# Fitting a minibinder to a sheet edged with positive charge

How do you cover a greasy patch when it is bordered by lysine and arginine? Nonpolar surface is best hidden from water, but a charge that loses its water needs a partner in return. That was the problem posed to a 69-residue minibinder by UPF0250 protein AMJ58_02220, from unclassified Gammaproteobacteria. Every structure and binding effect here was predicted by computer, and none was measured at the bench.

The target's sequence was: MSGHDDLFEFPCEFPIKVMGHDTEAFRSLTLAIVERHAGPLPATRISQRSSSRGRFLSMTYTITAQSRDQLDDIYRELSASGVVLVAL

The binder began as: NPIIDKLEKLVEAGEMDEEDLYDLLGDIVEAYEVRIKKGGGFRREFEEFLEDAEKLVEKVRERKRRRRR

The two are predicted to dock like this:
Amino acid sequence: MSGHDDLFEFPCEFPIKVMGHDTEAFRSLTLAIVERHAGPLPATRISQRSSSRGRFLSMTYTITAQSRDQLDDIYRELSASGVVLVAL
Amino acid sequence: NPIIDKLEKLVEAGEMDEEDLYDLLGDIVEAYEVRIKKGGGFRREFEEFLEDAEKLVEKVRERKRRRRR
């Protein structure tokens, strides 16, 4: 989450979107990071989209965000994972 | 824009083709539209992203015309 957006009141529904190469590491690590901070996510909170050529995967994890600090921590860990090309 | 900078590097390295670039950009636009609809202040960030994305798309189109492949 960038530092230039207006914050909503927490708690709120927040769709965390990550993109990367379609690998097992990308799928498993991004989910693990999100669930460590936000708790287990049911399948209804997880969506994915593959690129036309199948090389890239976009995952959307919709959480009930509790604070700006929680979101910042999640994005920091996603960025540090080494498998995330884009997080927003 | 750090997202656009990263995508441009992937295209320049041959790791992402034009079709993959357009797919990812479209998905990012959709994500911003959702956040703006939820009443967030993401509009300025989205506008800046769109400007940089447009420049990247034009750069990729110009390079394709020059390659003759």

The binder's second helix lay across the target's sheet, with Leu24 and Ile28 on target Met19. Binder acids from Asp17 to Glu30 faced target Lys17, Arg49, Arg53 and Arg55. Each design was built from, and compared with, the best one so far, which we will call the reference. Substitutions were carried forward only when a design was predicted to bind better.

## The sheet and its borders

The first design combined p.Ile28Arg and p.Glu30Ala, both in helix 2, and was predicted to bind far worse. Ile28 had rested on target Met19, Val86 and Leu88, while Glu30 had formed a salt bridge with target Arg49. The variant could not be placed reliably. Pushing a charge into a nonpolar patch probably hurt, though this design could not separate the two substitutions.

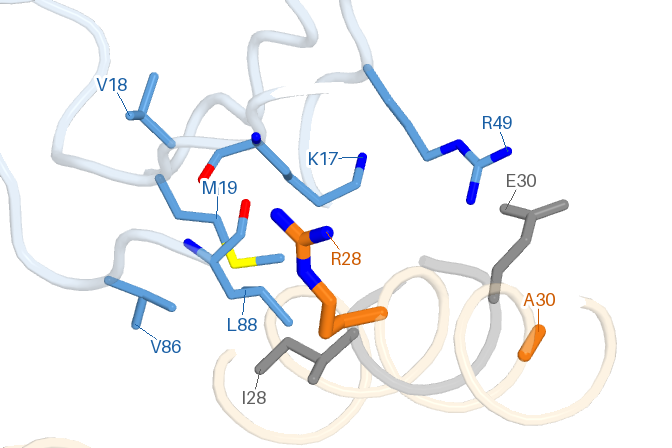
Substitutions p.Ile28Arg and p.Glu30Ala are overlaid on the earlier pose near target Met19, Arg49, Val86 and Leu88, with old side chains gray, new ones orange and target residues blue. These views use one predicted model apiece and draw its polar contacts as dashes; a bond that most other predictions lack is treated as absent in the text.

With p.Gly41Pro in a loop and p.Arg44Lys in helix 3, computed binding stayed about level. Glycine had only grazed target Asp5, whereas proline leaned on target His4 and Leu7. Neither residue at position 44 kept hold of the target. Extra contact did not guarantee a benefit, and the starting design remained the reference.

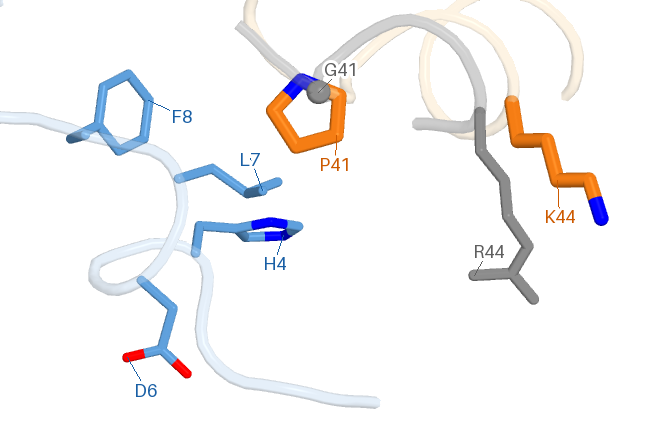
Substitutions p.Gly41Pro and p.Arg44Lys appear with target His4, Asp6, Leu7 and Phe8.

Pairing p.Asp17Tyr, in the loop before helix 2, with p.Ala31Val within that helix made little predicted difference. Tyrosine stayed against target Arg53 but gave up the salt bridges to Arg53 and Arg55. Valine kept alanine's contact with target Lys17 and also reached Leu88. A loss and a gain may have cancelled, and neither substitution was kept.

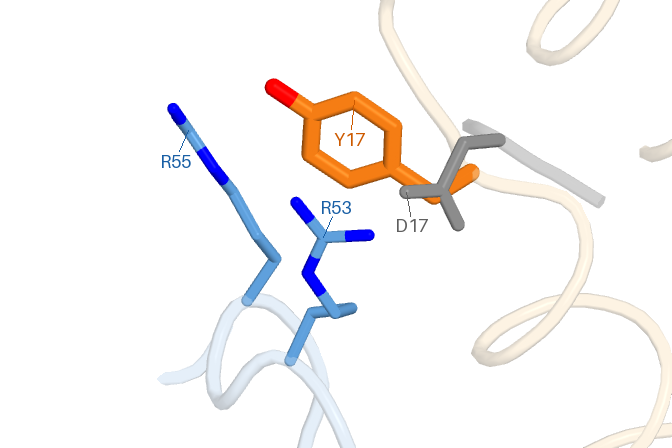
Substitution p.Asp17Tyr is shown beside target Arg53 and Arg55.

Next came p.Ile28Met, p.Arg35Leu and p.Gly40Met, with essentially no change in predicted binding. Met28 covered the same target residues as isoleucine. Leu35, late in helix 2, stayed on target Phe14 but lost arginine's hydrogen bonds to target Tyr75 and the backbones of Pro15 and Leu88. In the following loop, Met40 reached target Phe8, Cys12 and Phe14, perhaps making up for those bonds. The reference stood.

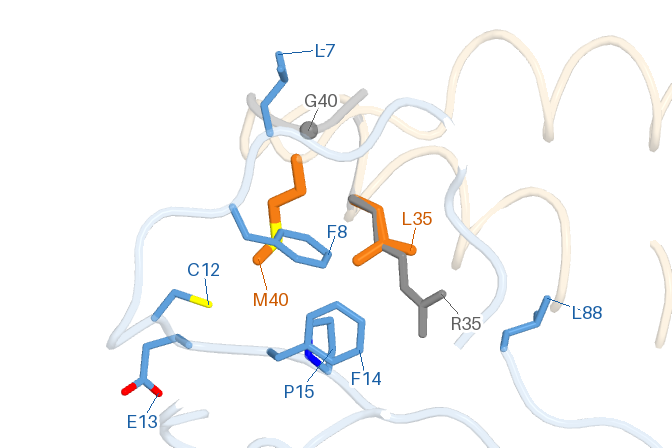
Substitutions p.Arg35Leu and p.Gly40Met are drawn with target Phe8, Cys12, Phe14, Pro15 and Leu88.

The design with p.Lys6Arg in helix 1 and p.Arg44Lys was predicted to bind about as well as the reference. Like lysine, Arg6 lay against target Leu85 and hydrogen-bonded to its backbone, while position 44 still had no lasting partner. These exchanges preserved charge and contacts, and were not carried forward.

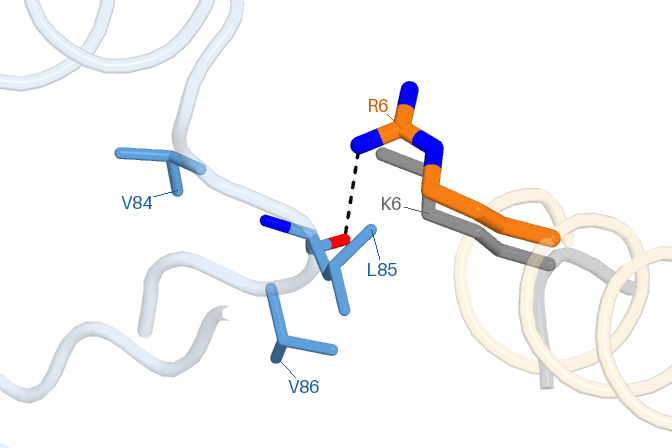
Substitution p.Lys6Arg appears alongside target Val84, Leu85 and Val86.

For p.Asp17Gln with p.Gly39Ser, computed binding went up. At the end of helix 2, serine met target Phe8, where glycine had made no stable contact. Yet Gln17 lost the salt bridges to target Arg53 and Arg55, and binder Arg35 lost its hydrogen bond to the backbone of target Pro15. Serine's packing may have outweighed these losses, but neither substitution was tested alone. Both entered the new reference.

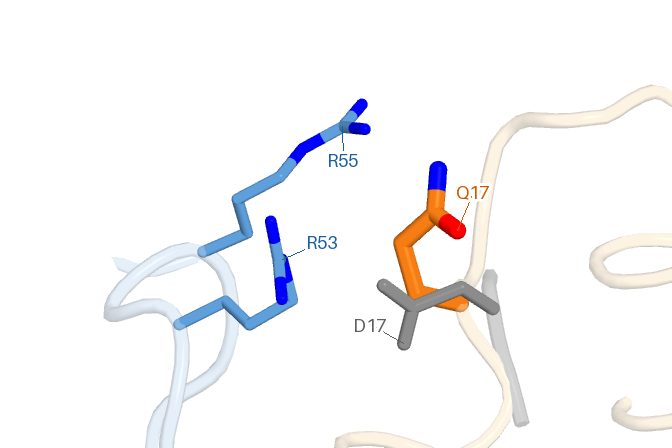
Substitution p.Asp17Gln is drawn near target Arg53 and Arg55.

## The nonpolar centre around target Met19

Introducing p.Glu15Arg in the first loop and p.Leu24Phe in helix 2 gave a predicted loss. Glu15 had made a backbone hydrogen bond to target Arg55, while arginine merely brushed target His21 and Phe56. Phe24 touched target Met19 and Phe56, just as leucine had. The larger side chain found no new partner, and either its shape or the missing bond could have been responsible.

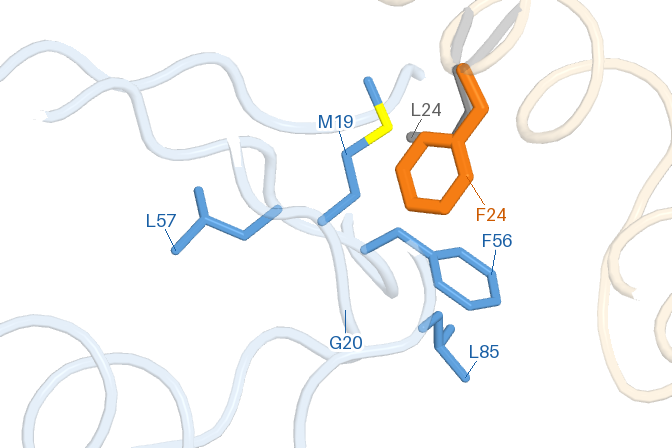
Substitution p.Leu24Phe is shown with target Met19, Phe56 and Leu85.

A design carrying p.Leu7Thr, p.Leu24Trp and p.Ala31Val was predicted to bind worse. Position 7, in helix 1, made no sustained contact either way, and Val31 again added target Leu88. Tryptophan extended beyond target Met19 and Phe56 to Leu85 and Val86. Meanwhile, binder Ile28 lost target Val86, and binder Lys6 lost its hydrogen bond to target Leu85. The bulky indole may have displaced its neighbours.

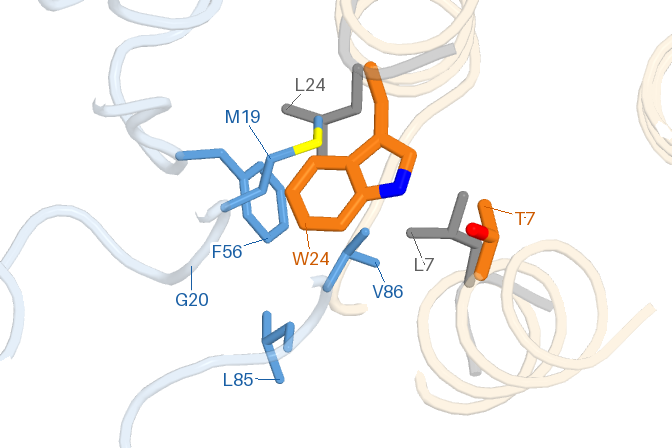
Substitutions p.Leu24Trp and p.Leu7Thr appear with target Met19, Phe56, Leu85 and Val86.

With p.Ile28Val and p.Glu30Leu, computed binding went down. Valine, one carbon smaller than isoleucine, still reached target Met19 but no longer Val86 or Leu88. Leu30 gave up the salt bridge to target Arg49 and found nothing in its place. Thinner packing was a plausible cause, although the valine was never tried by itself.

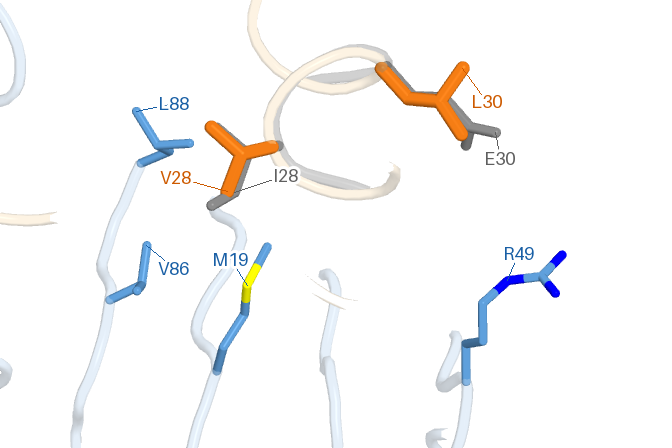
Substitutions p.Ile28Val and p.Glu30Leu are seen with target Met19, Arg49, Val86 and Leu88.

## The target's serine and arginine loop

Combining p.Met16Val in the first loop with p.Glu19Gln early in helix 2 produced a predicted loss. Valine retained methionine's contact with target Phe56. Glutamine, however, lost the salt bridge to target Arg53 and scarcely reached Ser52. Binder Asp20 also lost its packing on target Ser51 and its hydrogen bond to the Arg53 backbone, suggesting a looser fit along this loop.

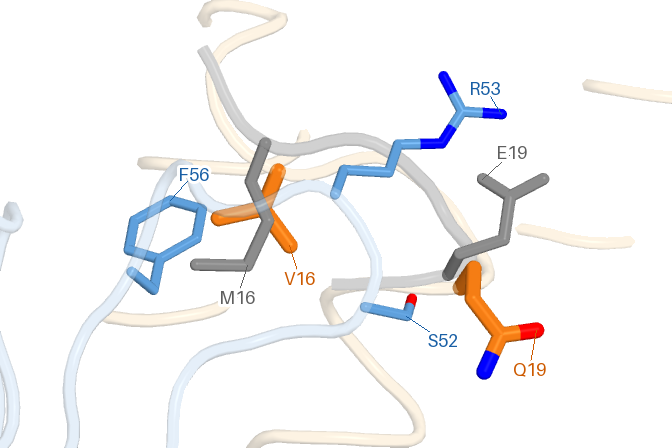
Substitutions p.Glu19Gln and p.Met16Val are drawn beside target Ser52, Arg53 and Phe56.

After p.Asp23Val and p.Tyr32Asn, both in helix 2, computed binding went down sharply. Asp23 had sat against target Ser51 and hydrogen-bonded to both the side chain and backbone of Ser52, and Tyr32 had touched target Leu88. No dependable complex emerged for the variant. Valine's side chain cannot accept hydrogen bonds and is less at home in a helix than many others, which offered a likely explanation without clearing Asn32.

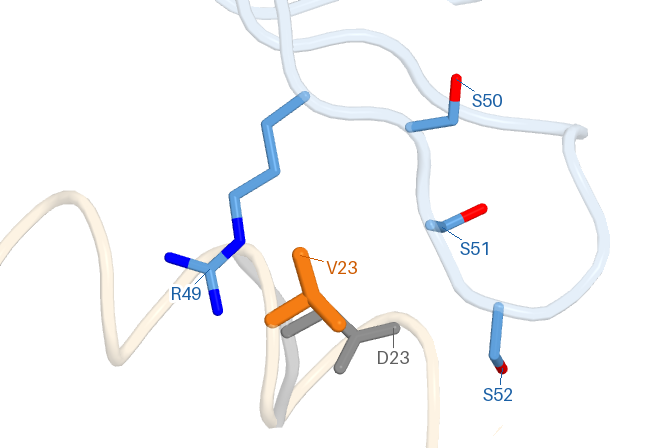
Substitution p.Asp23Val appears with target Arg49, Ser50, Ser51 and Ser52.

The design joining p.Asp20Ser, in helix 2, with p.Leu24Phe was predicted to bind worse. Asp20 had nestled among target Ser51, Arg53 and Phe56, hydrogen-bonding to Ser51 and the backbone of Arg53. Serine kept only the Phe56 contact, and Phe24 again had the same partners as leucine. A small, neutral residue may have been a poor match for this positively charged loop, though the phenylalanine could have shared the blame.

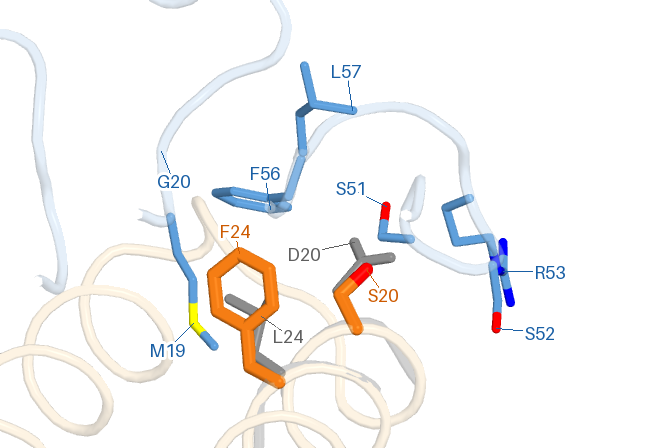
Substitutions p.Asp20Ser and p.Leu24Phe are shown with target Met19, Ser51, Arg53 and Phe56.

The pair p.Leu7Val and p.Asp20Arg brought a large predicted loss. Binder Leu7 had no regular target partner, so the contacts at stake were those of Asp20 along the target's loop. The variant's placement was too uncertain to read new contacts from. Repulsion was a reasonable suspect, since the new arginine would have faced target Arg53 and Arg55.

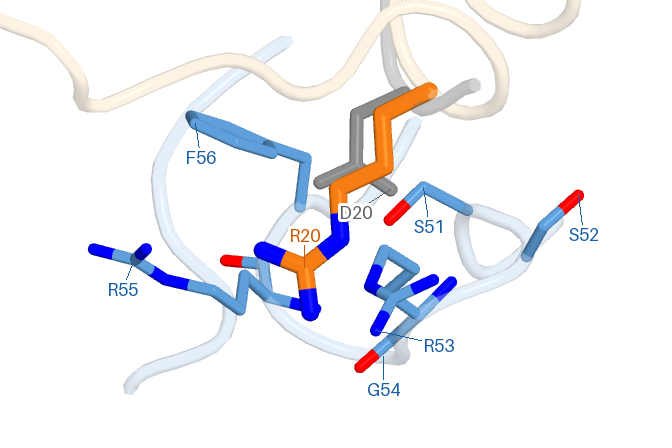
Substitution p.Asp20Arg is overlaid on the earlier pose beside target Ser51, Arg53, Arg55 and Phe56.

## Around target Phe8 and Phe56

Two loop substitutions, p.Glu15Met and p.Phe42Trp, sent computed binding down. Met15 lost glutamate's backbone hydrogen bond to target Arg55 and only skimmed Phe56. At the other end of helix 2, binder Phe42 had rested on target Phe8, which tryptophan hardly reached despite its size. Both positions had loosened their hold, and either might have accounted for the result.

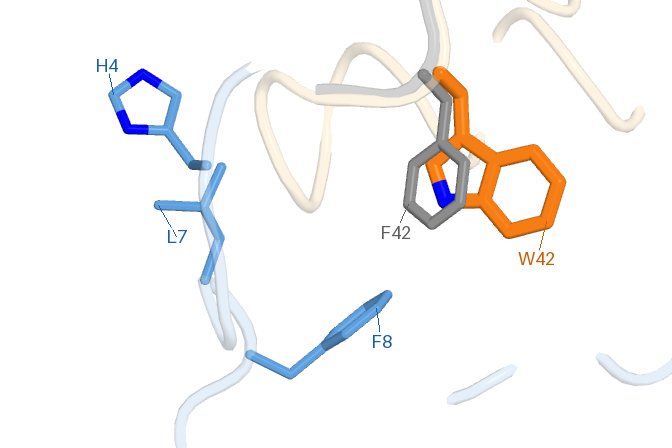
Substitution p.Phe42Trp is drawn with target His4, Leu7 and Phe8.

When p.Asp20His accompanied p.Leu24Phe, the design was predicted to bind much worse. Histidine lay against target Arg55 and Phe56 but lacked aspartate's negative charge and hydrogen bonds. Phe24 still met target Met19 and Phe56. Farther along the helix, binder Ile28 lost target Val86 and binder Tyr32 lost target Leu88, so the two rings may have disturbed the seating of the helix.

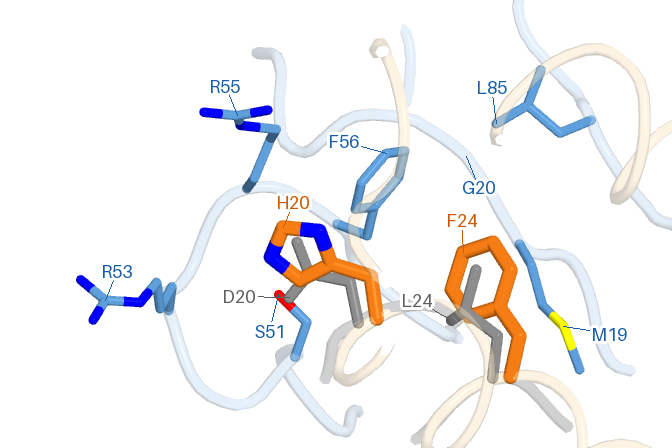
Substitutions p.Asp20His and p.Leu24Phe appear with target Met19, Ser51, Arg53, Arg55 and Phe56.

Together, p.Asp20Glu and p.Lys38Met yielded a predicted gain. Glutamate gave up aspartate's hydrogen bonds but kept its packing, and the longer acid formed a salt bridge with target Arg55. Late in helix 2, Lys38 had touched only target Pro15, whereas methionine also covered Phe8 and Phe14. Binder Arg35 lost its hydrogen bond to target Tyr75. The charge pair, the nonpolar cover or both may have helped, and this design became the reference.

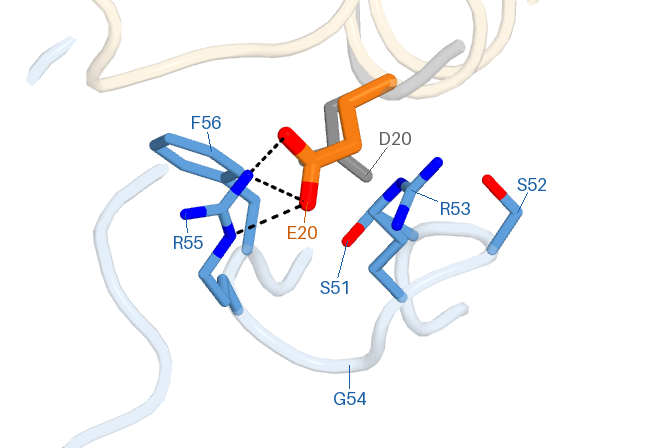
Substitution p.Asp20Glu is shown beside target Ser51, Arg53, Arg55 and Phe56.

## The rim of the interface

With p.Leu7Phe, p.Gln17Asp and p.Tyr32Phe, the binder was predicted to bind better. From helix 1, Phe7 reached target Val86, which leucine had not held. Position 17 returned to aspartate, exchanging simple contact with target Arg53 for a salt bridge. Phe32 lost tyrosine's contact with target Leu88. Elsewhere, binder Glu15 and Glu45 gained hydrogen bonds to target Arg55 and His4, respectively. Added packing and charge pairing were the likely benefits, but no single substitution could claim the credit. All three passed into the reference.

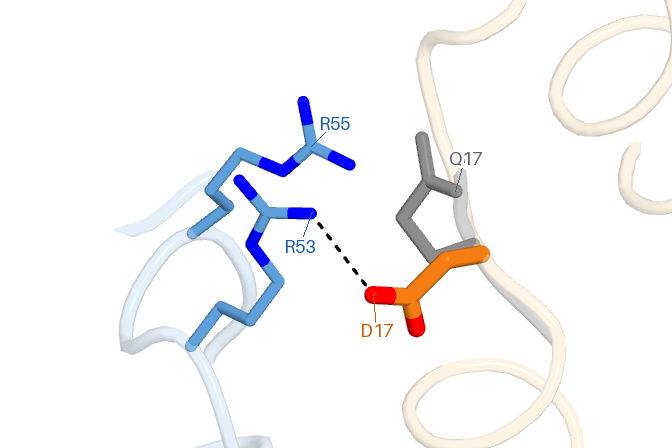
Substitution p.Gln17Asp appears near target Arg53 and Arg55.

Making p.Glu19Ala and p.Glu30Lys left computed binding about the same. In this reference Glu19 simply leaned on target Ser52, which alanine only grazed. Lys30 replaced a salt bridge to target Arg49 with a nearby positive charge. The contacts did not explain why that reversal was tolerated, and neither substitution was adopted.

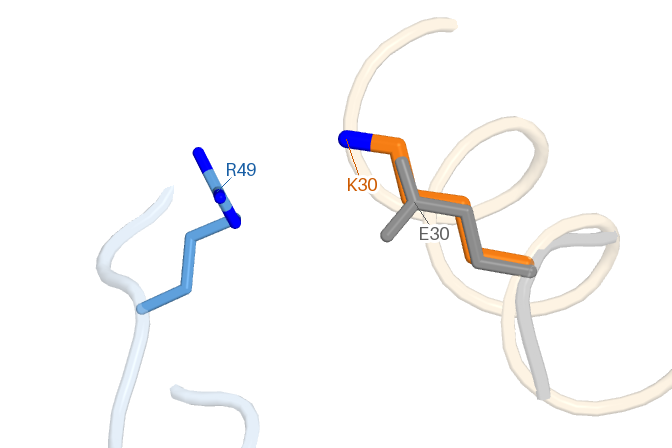
Substitution p.Glu30Lys is drawn beside target Arg49.

## The whole interface

The best design overall carried p.Leu7Phe, p.Asp20Glu, p.Tyr32Phe, p.Lys38Met and p.Gly39Ser, with position 17 back at its original aspartate. It was predicted to bind far better than the starting design, and its interface was modelled with confidence.

Its sequence was: NPIIDKFEKLVEAGEMDEEELYDLLGDIVEAFEVRIKMSGGFRREFEEFLEDAEKLVEKVRERKRRRRR

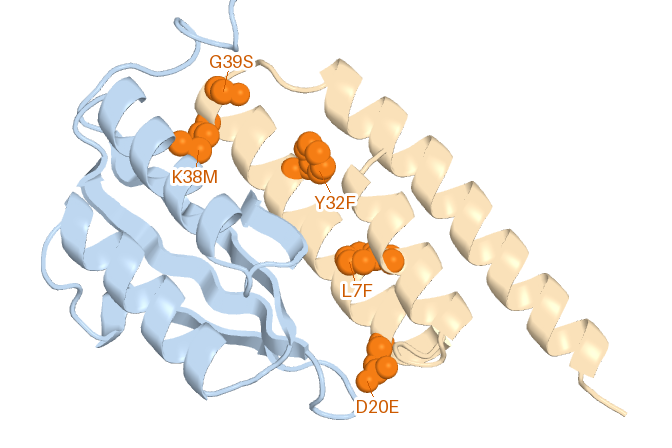
The final complex is shown with the target in pale blue, the binder in pale orange and the side chains that differ from the start as orange spheres.

So what did this target want from a binder? At the centre, the predictions favored medium-sized nonpolar side chains, with Leu24 on target Met19 and Phe56, and Ile28 spanning target Met19, Val86 and Leu88. Methionine was tolerated at position 28. Designs with valine or arginine there, or an aromatic ring at 24, all showed predicted losses, although each carried other substitutions too.

Along the charged border, the predictions favored an acid at binder position 20, where designs with serine, histidine or arginine fared worse. They also supported keeping binder Asp23 against target Ser52, and binder Glu15 near target Arg55. Binder Asp27 paired with target Lys17 and Arg49 but was never varied, while the acids at binder positions 17 and 30 appeared more negotiable.

Around the edges, the favored designs placed Phe7 on target Val86, and Met38 and Ser39 against the patch around target Phe8. Taken together, the predictions favored extending the packing outward, while avoiding extra bulk or charge in the nonpolar centre and positive charge at position 20, opposite the target's arginine-bearing loop.